The target is a DUF3887 domain-containing protein from Aquimarina.

Target sequence: MKKIIYFSLFFCFHIGVSQTDVDYESTMKTIIDSYNANDAQKIFDQFSGDLQTAFNLDKVKEFITKNMDSQGKFSEFDLMDQDEGYRYLVQSDSDSVILVIQLSADLKLTKFLLE

Starting minibinder sequence: ESYGEKLARFLRKIVRKFFRNPTRKNLRYTQVAMEYIVKRVAEKTDDEGGKREALRLKAEVARKLRAVKVPAGAKGLVQRLLRKIERVVEENLG

The predicted pose of the binder on its target:
Amino acid sequence: MKKIIYFSLFFCFHIGVSQTDVDYESTMKTIIDSYNANDAQKIFDQFSGDLQTAFNLDKVKEFITKNMDSQGKFSEFDLMDQDEGYRYLVQSDSDSVILVIQLSADLKLTKFLLE
Amino acid sequence: ESYGEKLARFLRKIVRKFFRNPTRKNLRYTQVAMEYIVKRVAEKTDDEGGKREALRLKAEVARKLRAVKVPAGAKGLVQRLLRKIERVVEENLG
Repeated sequence: MKKIIYFSLFFCFHIGVSQTDVDYESTMKTIIDSYNANDAQKIFDQFSGDLQTAFNLDKVKEFITKNMDSQGKFSEFDLMDQDEGYRYLVQSDSDSVILVIQLSADLKLTKFLLE
Repeated sequence: ESYGEKLARFLRKIVRKFFRNPTRKNLRYTQVAMEYIVKRVAEKTDDEGGKREALRLKAEVARKLRAVKVPAGAKGLVQRLLRKIERVVEENLG
């Protein structure tokens, strides 16, 4: 009886952190760092196979070039909304934008959209 | 907690960050957040409900801004932020 209670408390302590939130924050950091480094391949490698078909490497290169020209580098980001994807407010050198992402269970991007 | 209340809590976080470092860049970050939030509240509720939530959000932000100690050099930026919030409410929720 008492040993089961200790095991339960130990288990509850370990489940207090959301792995999903960690995964999304890590993915956003990778996107921002790759964008700032002009590394289209690294962003593209984060895409699911279906997203790679719809949004090919040339389109990722164009995304970086276009947004680097109009926005500059990205810096701060904050999760704003979780309706129909994870909507991040993103601060750039010249303005601010909204980037919507979604991750699959195997941590590949299934949505990547600038609003 | 309602959808509008969640978004209001997020906006308070962004406004608080602005007052810690009140630059034009951070003002723009806050403006973009406000414009999005008011639009989403209007989209997610009927006209009357959306208007009520937007007015509640405006009042909550104004109340929080009055409670935060503003450096003398930042007063103009704060007034500009409040005018932008008011304009967004008027343009999107009537």

All structures and binding outcomes here are computed predictions, not measurements.

The first mutant carries N26D in helix 2 of the starting design, which is the initial reference. Binder N26 hydrogen-bonds to target Q91. The mutant ranks worse. D26 keeps that bond, so the cost may come from adding negative charge near an already acidic target surface.

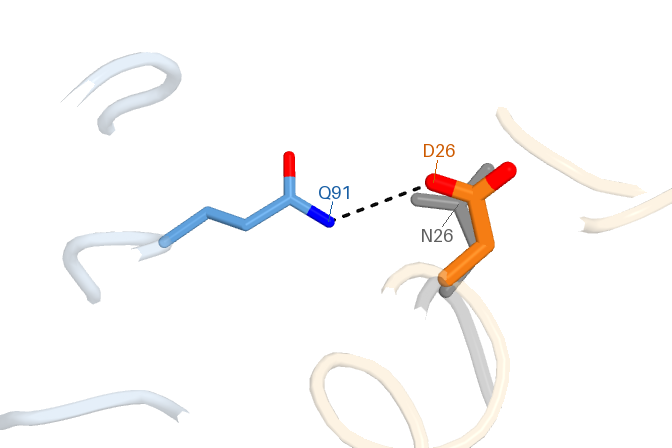
N26D beside target Q91, with the old side chain in gray, the new one in orange and the target in blue. These views use one predicted model apiece and draw its polar contacts as dashes; some don't hold up in repeat predictions, and the text doesn't count them.

R40P replaces a helix 2 arginine that forms salt bridges with target D81 and D83, close to the like charge of target R87. The substitution is predicted to be deleterious. P40 makes no lasting contact, and binder Y36 loses its hydrogen bond to D81, although binder K6 picks up D83. Both the lost charge pairing and proline's tendency to disrupt helices may contribute.

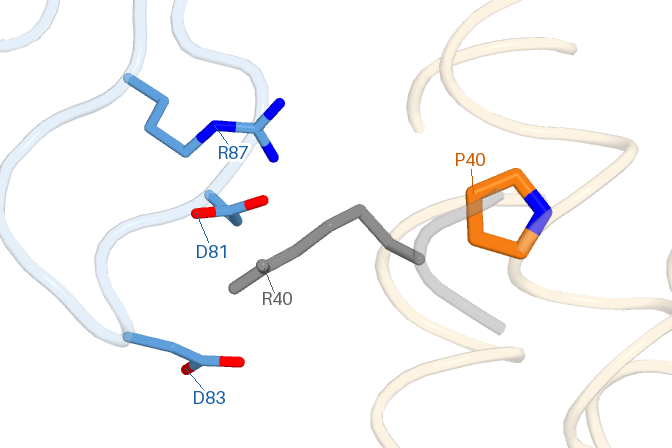
R40P with target D81, D83 and R87.

K64Q changes a helix 3 lysine that has no persistent contact with the target. This mutant ranks better and becomes the reference. Q64 does not engage the target either, so the contacts leave the gain unexplained.

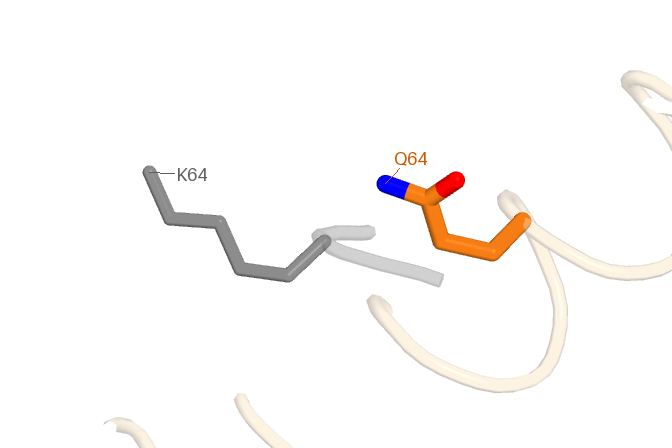
K64Q, with the old binder laid onto the new pose and no target residue close enough to draw.

The next mutant combines L7I, R28Y, Y36S and R40E. Binder L7 rests against target D81, while binder R28 pairs with target D95 and binder R40 with target D81 and D83. Binder Y36 lies against target M80, D81, R87 and I98, hydrogen-bonding to D81 and R87. The combination ranks far worse. It cannot be placed reliably on the target, so its contacts are unknown. Putting E40 beside the aspartates while removing the Y36 ring is a plausible cause, but no substitution is isolated.

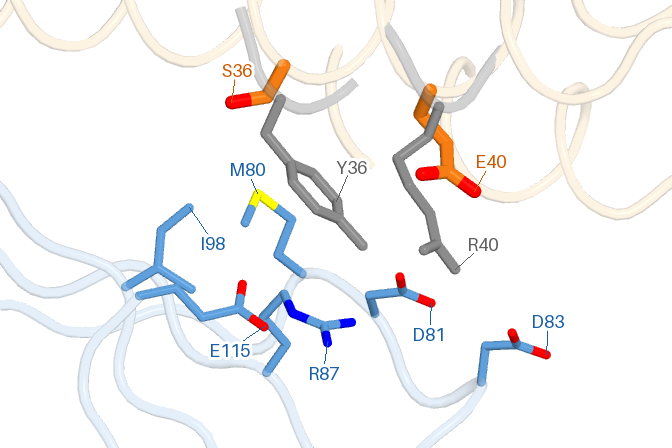
Y36S and R40E laid onto the reference pose, with target M80, D81, D83, R87 and I98.

K25L, Q31E, D47E and A62V come together. Of the original residues, only binder K25, in helix 2, holds steady contact, lying against target Q91 and D93 with a backbone hydrogen bond to Q91. The set is predicted to be beneficial, and all four substitutions pass into the reference. L25 keeps the backbone bond and sits against target D93 and S94. Binder Y29 gains a backbone hydrogen bond to target S96 and binder K44 a salt bridge to target D83, while binder R28 loses its packing against target D95. Subtly better seating may account for the gain, which cannot be assigned to any one substitution.

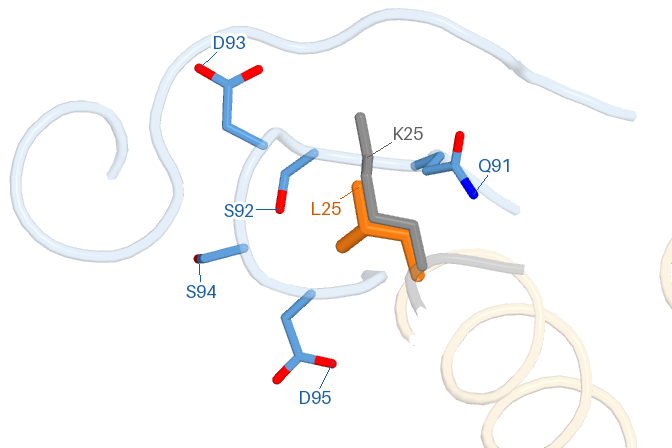
K25L beside the target stretch from Q91 to D95.

Y29R alters a helix 2 tyrosine that covers target L89, V90 and Q91. It also hydrogen-bonds to the target's D78 side chain and the backbone of D78 and L89, and makes a backbone bond with S96. The ranking is about the same, and the reference keeps Y29. R29 lies along L89 and S96 and forms a salt bridge with target E76, which may offset the lost hydrogen bonds.

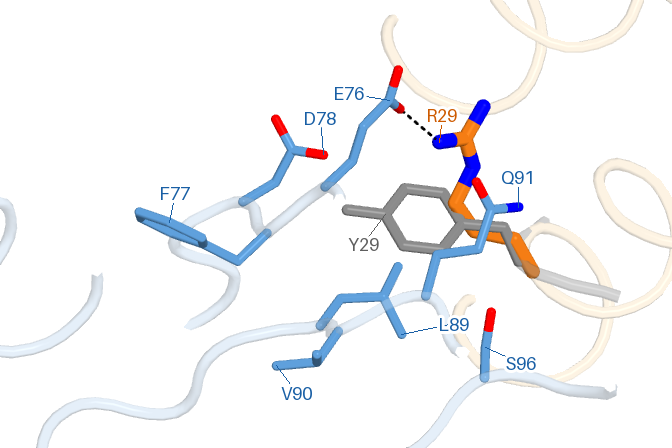
Y29R among target E76, D78, L89, Q91 and S96.

F19L affects a helix 1 phenylalanine with no stable target contact. The mutant ranks better, so L19 is carried forward in the reference. The leucine also stays out of the interface, and the contacts offer no reason for the improvement.

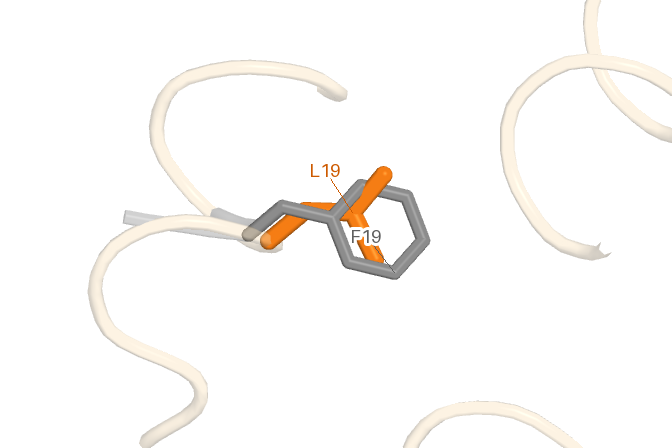
F19L, with no target residue near enough to show.

N92G lies in binder helix 4, where the asparagine does not engage the target. It is predicted to be neutral and is not kept. G92 likewise has no steady partner, consistent with a position that matters little to the interface.

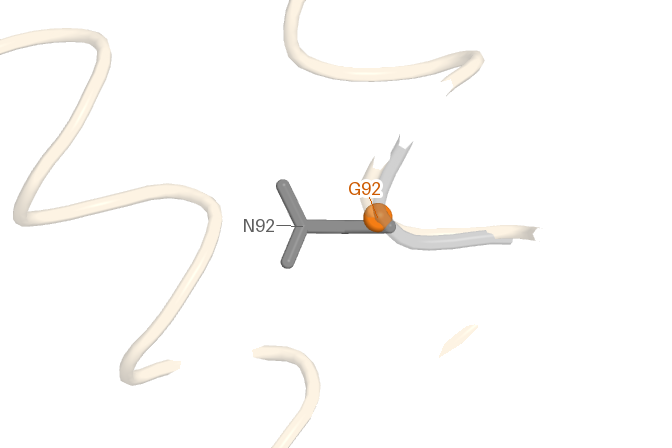
N92G, with no target residue within drawing range.

F10Y, I14W, R28E and R40Q are tested as a group. In helix 1, F10 packs against target D78, L79, M80 and L89, and binder I14 grazes D78 and L89. Binder R28 pairs with target D95, and binder R40 with target D81 and D83. The group is predicted to be strongly deleterious, and no dependable binding arrangement emerges. Bulkier rings may crowd the target strands, and replacing both arginines removes charge complementarity, but these effects cannot be separated.

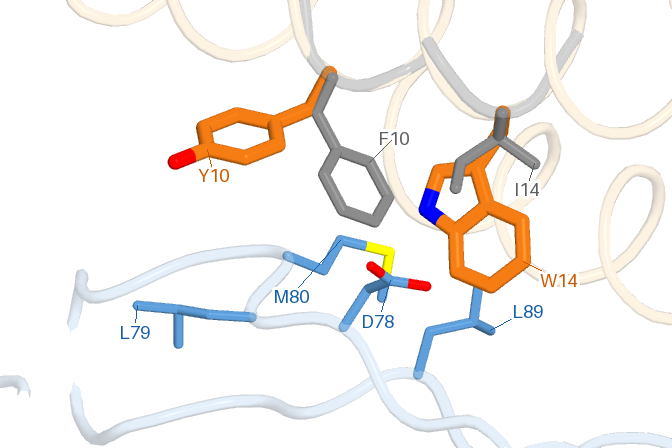
F10Y and I14W laid onto the reference pose, with target D78, L79, M80 and L89.

Y29I replaces the binder tyrosine that spans target L89 to Q91 and hydrogen-bonds to target D78. This mutant ranks far worse. I29 touches target L89, Q91 and S96 but makes none of the tyrosine's hydrogen bonds. Binder L25 and N26 also lose their bonds to Q91, and binder R40 its salt bridge to target D81. Since arginine is tolerated here, the likely problem is shape: a short, β-branched side chain may seat helix 2 poorly against the strands.

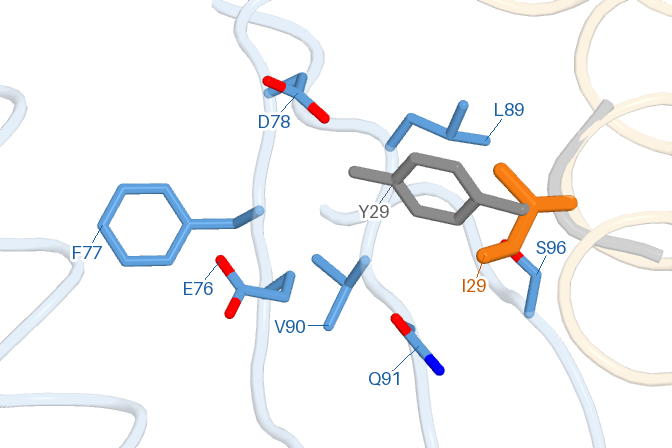
Y29I with target D78, L89, V90, Q91 and S96.

L25K restores the starting lysine where the binder's leucine contacts target D93 and S94 and makes a backbone bond to target Q91. The reversal is predicted to be neutral, and L25 stays. K25 retains the backbone bond and leans on Q91 and D93. This suggests that the leucine alone does not account for the earlier gain from four substitutions.

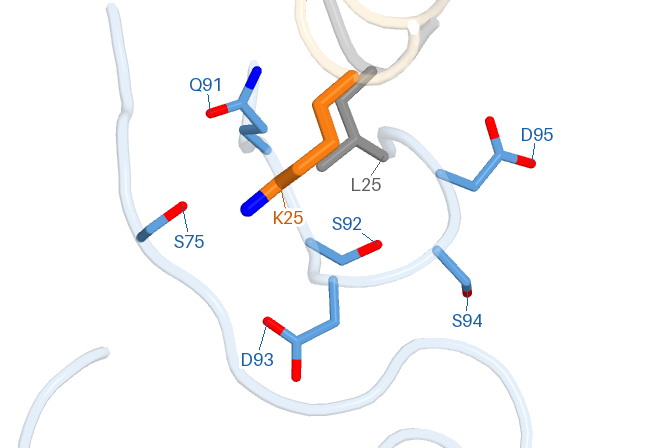
L25K near target Q91, D93 and S94.

A33K lengthens a helix 2 alanine that only brushes target M80 and L89. The result ranks far worse. K33 presses against both and forms a salt bridge with target D78, but the binder shifts, and its Y3 loses hold of target D81 and D83. A small residue probably lets the helix sit close to this hydrophobic patch, an advantage the new salt bridge does not appear to replace.

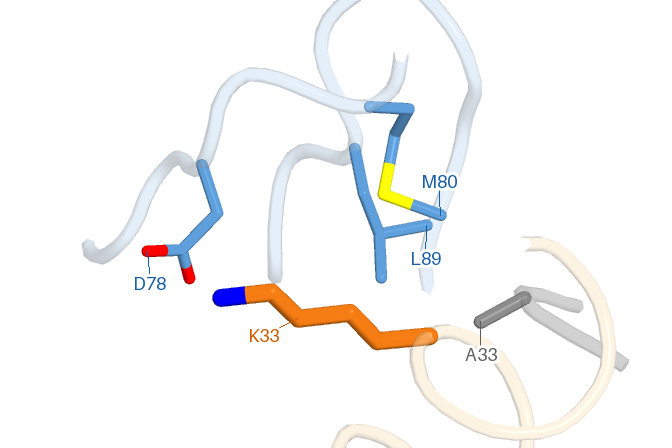
A33K facing target D78, M80 and L89.

V32T puts a hydroxyl in place of a methyl on a helix 2 valine that contacts target L89, S96 and I98. The ranking is essentially unchanged, and V32 remains. T32 touches the same residues, so its similar shape seems sufficient despite the added polarity.

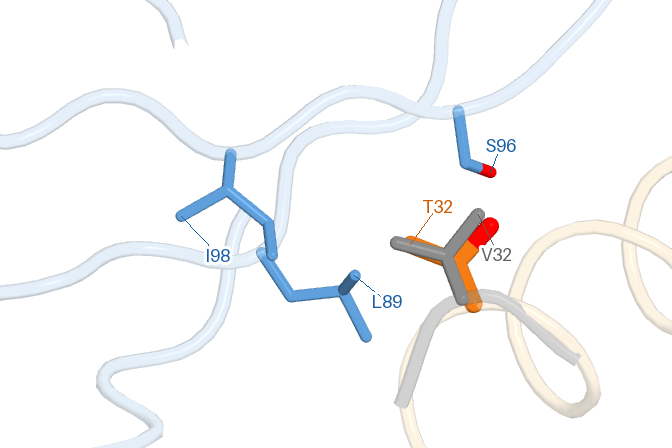
V32T against target L89, S96 and I98.

Another mutant joins F10I, N26A, V32I and I37R. Binder F10 covers target D78 to M80 and L89, and binder N26 bonds to target Q91. Binder V32 meets target L89, S96 and I98, and binder I37 rests on target M80. Together the substitutions are predicted to be deleterious. I10 reaches only D78 and L79, I32 keeps only L89, and A26 and R37 just skim their partners. Binder Y3 moves from target D81 to Q82. Thinner coverage of the hydrophobic patch is a likely cause, although the blame cannot be apportioned.

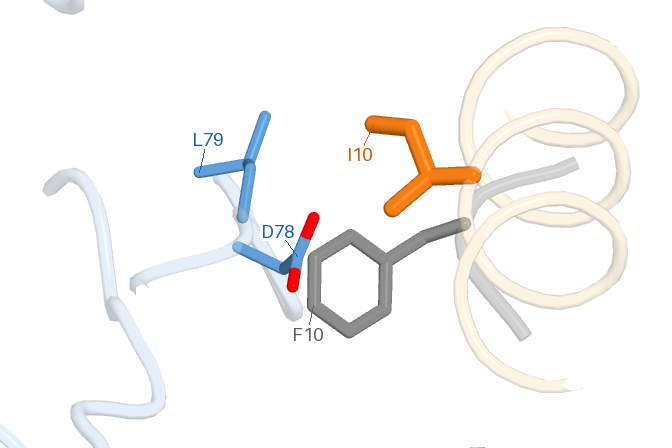
F10I with target D78 and L79, the old binder laid onto the new pose.

K17Y removes a helix 1 lysine that forms salt bridges with target E76 and D78. The mutant ranks level with the reference and is not adopted. Y17 makes only glancing contact with D78, so these bridges appear dispensable, perhaps because binder K13 also pairs with D78.

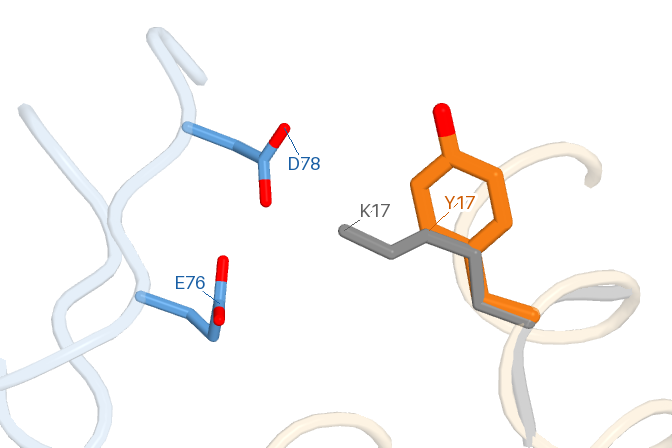
K17Y beside target E76 and D78.

Y29F takes away the hydroxyl of the binder tyrosine that hydrogen-bonds to target D78 and L89. The change is predicted to be neutral, leaving the reference as it is. F29 loses those bonds but still covers target L89, V90 and Q91 and keeps the backbone bond to target S96. The fit of the side chain seems to matter more than the hydroxyl.

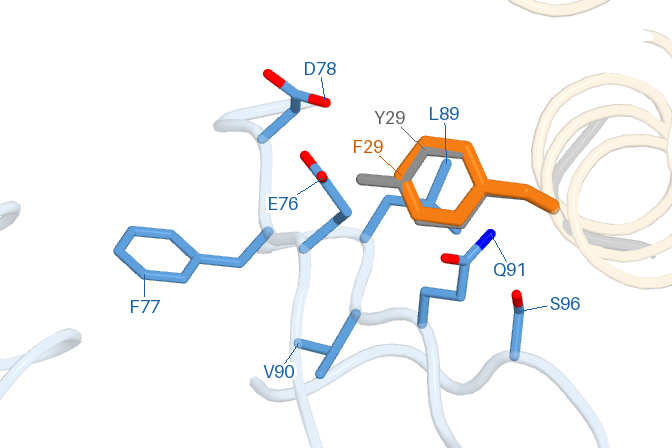
Y29F alongside target D78, L89, V90, Q91 and S96.

F10L replaces the binder ring that lies across target D78, L79, M80 and L89. It ranks worse. L10 retains D78 and M80 but misses L79 and L89, and binder L7 loses contact with target D81. As with isoleucine earlier, a smaller aliphatic side chain seems unable to reach across to L89.

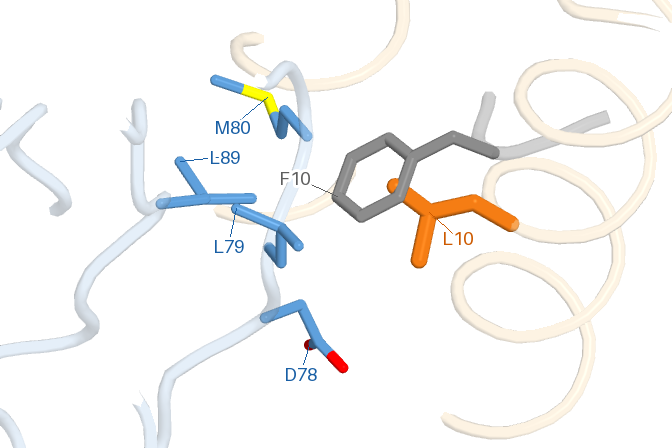
F10L against target D78, L79, M80 and L89.

Y36H changes the helix 2 tyrosine that contacts target M80, D81, R87 and I98 and hydrogen-bonds to D81. There is no clear change in rank, and Y36 is retained. H36 preserves the packing against M80 and I98 and the bond to D81, suggesting that a smaller polar ring can do the essential work.

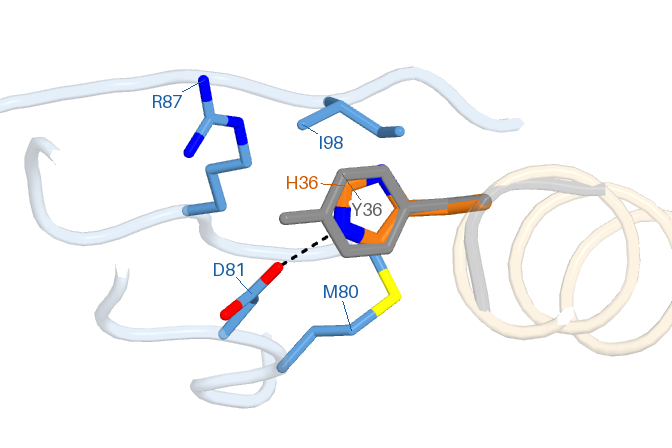
Y36H with target M80, D81, R87 and I98.

K13E, R28N, Y36S and K44T are made together. Binder K13, R28 and K44 pair with target D78, D95 and D83, respectively, while binder Y36 covers target M80 and I98 and bonds to target D81. The mutant ranks worse. E13 and T44 have no lasting partners, N28 touches D95 without a salt bridge, and S36 only hydrogen-bonds to target R87. Binder R40 trades D81 for target E115. Lost charge pairing and lost ring packing may both contribute.

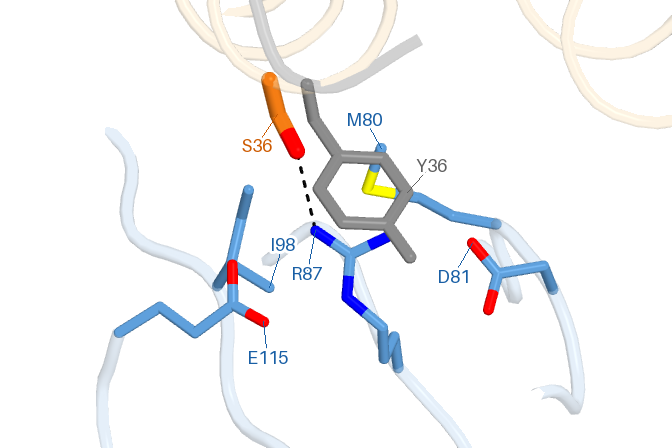
Y36S near target M80, D81, R87, I98 and E115.

The best design overall is the last reference, which carries F19L, K25L, Q31E, D47E, A62V and K64Q. It ranks far better than the start, and its interface is predicted with confidence.

Final sequence: ESYGEKLARFLRKIVRKFLRNPTRLNLRYTEVAMEYIVKRVAEKTDEEGGKREALRLKAEVVRQLRAVKVPAGAKGLVQRLLRKIERVVEENLG

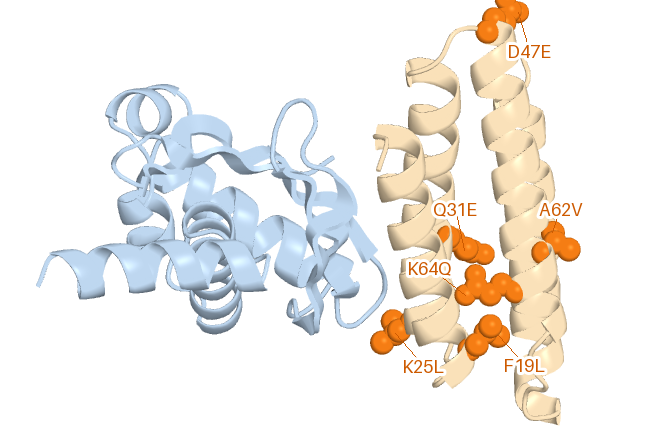
The final complex, with the target in pale blue, the binder in pale orange and side chains that differ from the start as orange spheres.

The predictions favor a binder whose helices 1 and 2 cover the target's hydrophobic M80, L89 and I98 and meet the surrounding aspartates with positive charge. At the center of the binder's face, position 10 does best with phenylalanine. Position 29 accepts tyrosine, phenylalanine or arginine, all large and unbranched at the β-carbon. Position 36 suits a hydrogen-bonding ring, either tyrosine or histidine, position 32 takes valine or threonine, and position 33 favors a small alanine over lysine. Binder I37 adds packing against target M80.

Around that center, the favored design keeps binder Y3 and L7 against target D81, and a neutral binder N26 bonded to target Q91. Binder K13, R28, R40 and K44 pair with target D78, D95, D81 and D83, although their individual worth is unresolved. Binder positions 17 and 25 tolerate the alternatives tried.

The predictions disfavor isoleucine at 29, lysine at 33, smaller aliphatic residues at 10, aspartate at 26, proline at 40, and combinations that strip positive charges while altering the central rings. Most of the retained substitutions lie outside the interface, so such positions are also worth varying, even though the contacts do not explain their predicted benefit.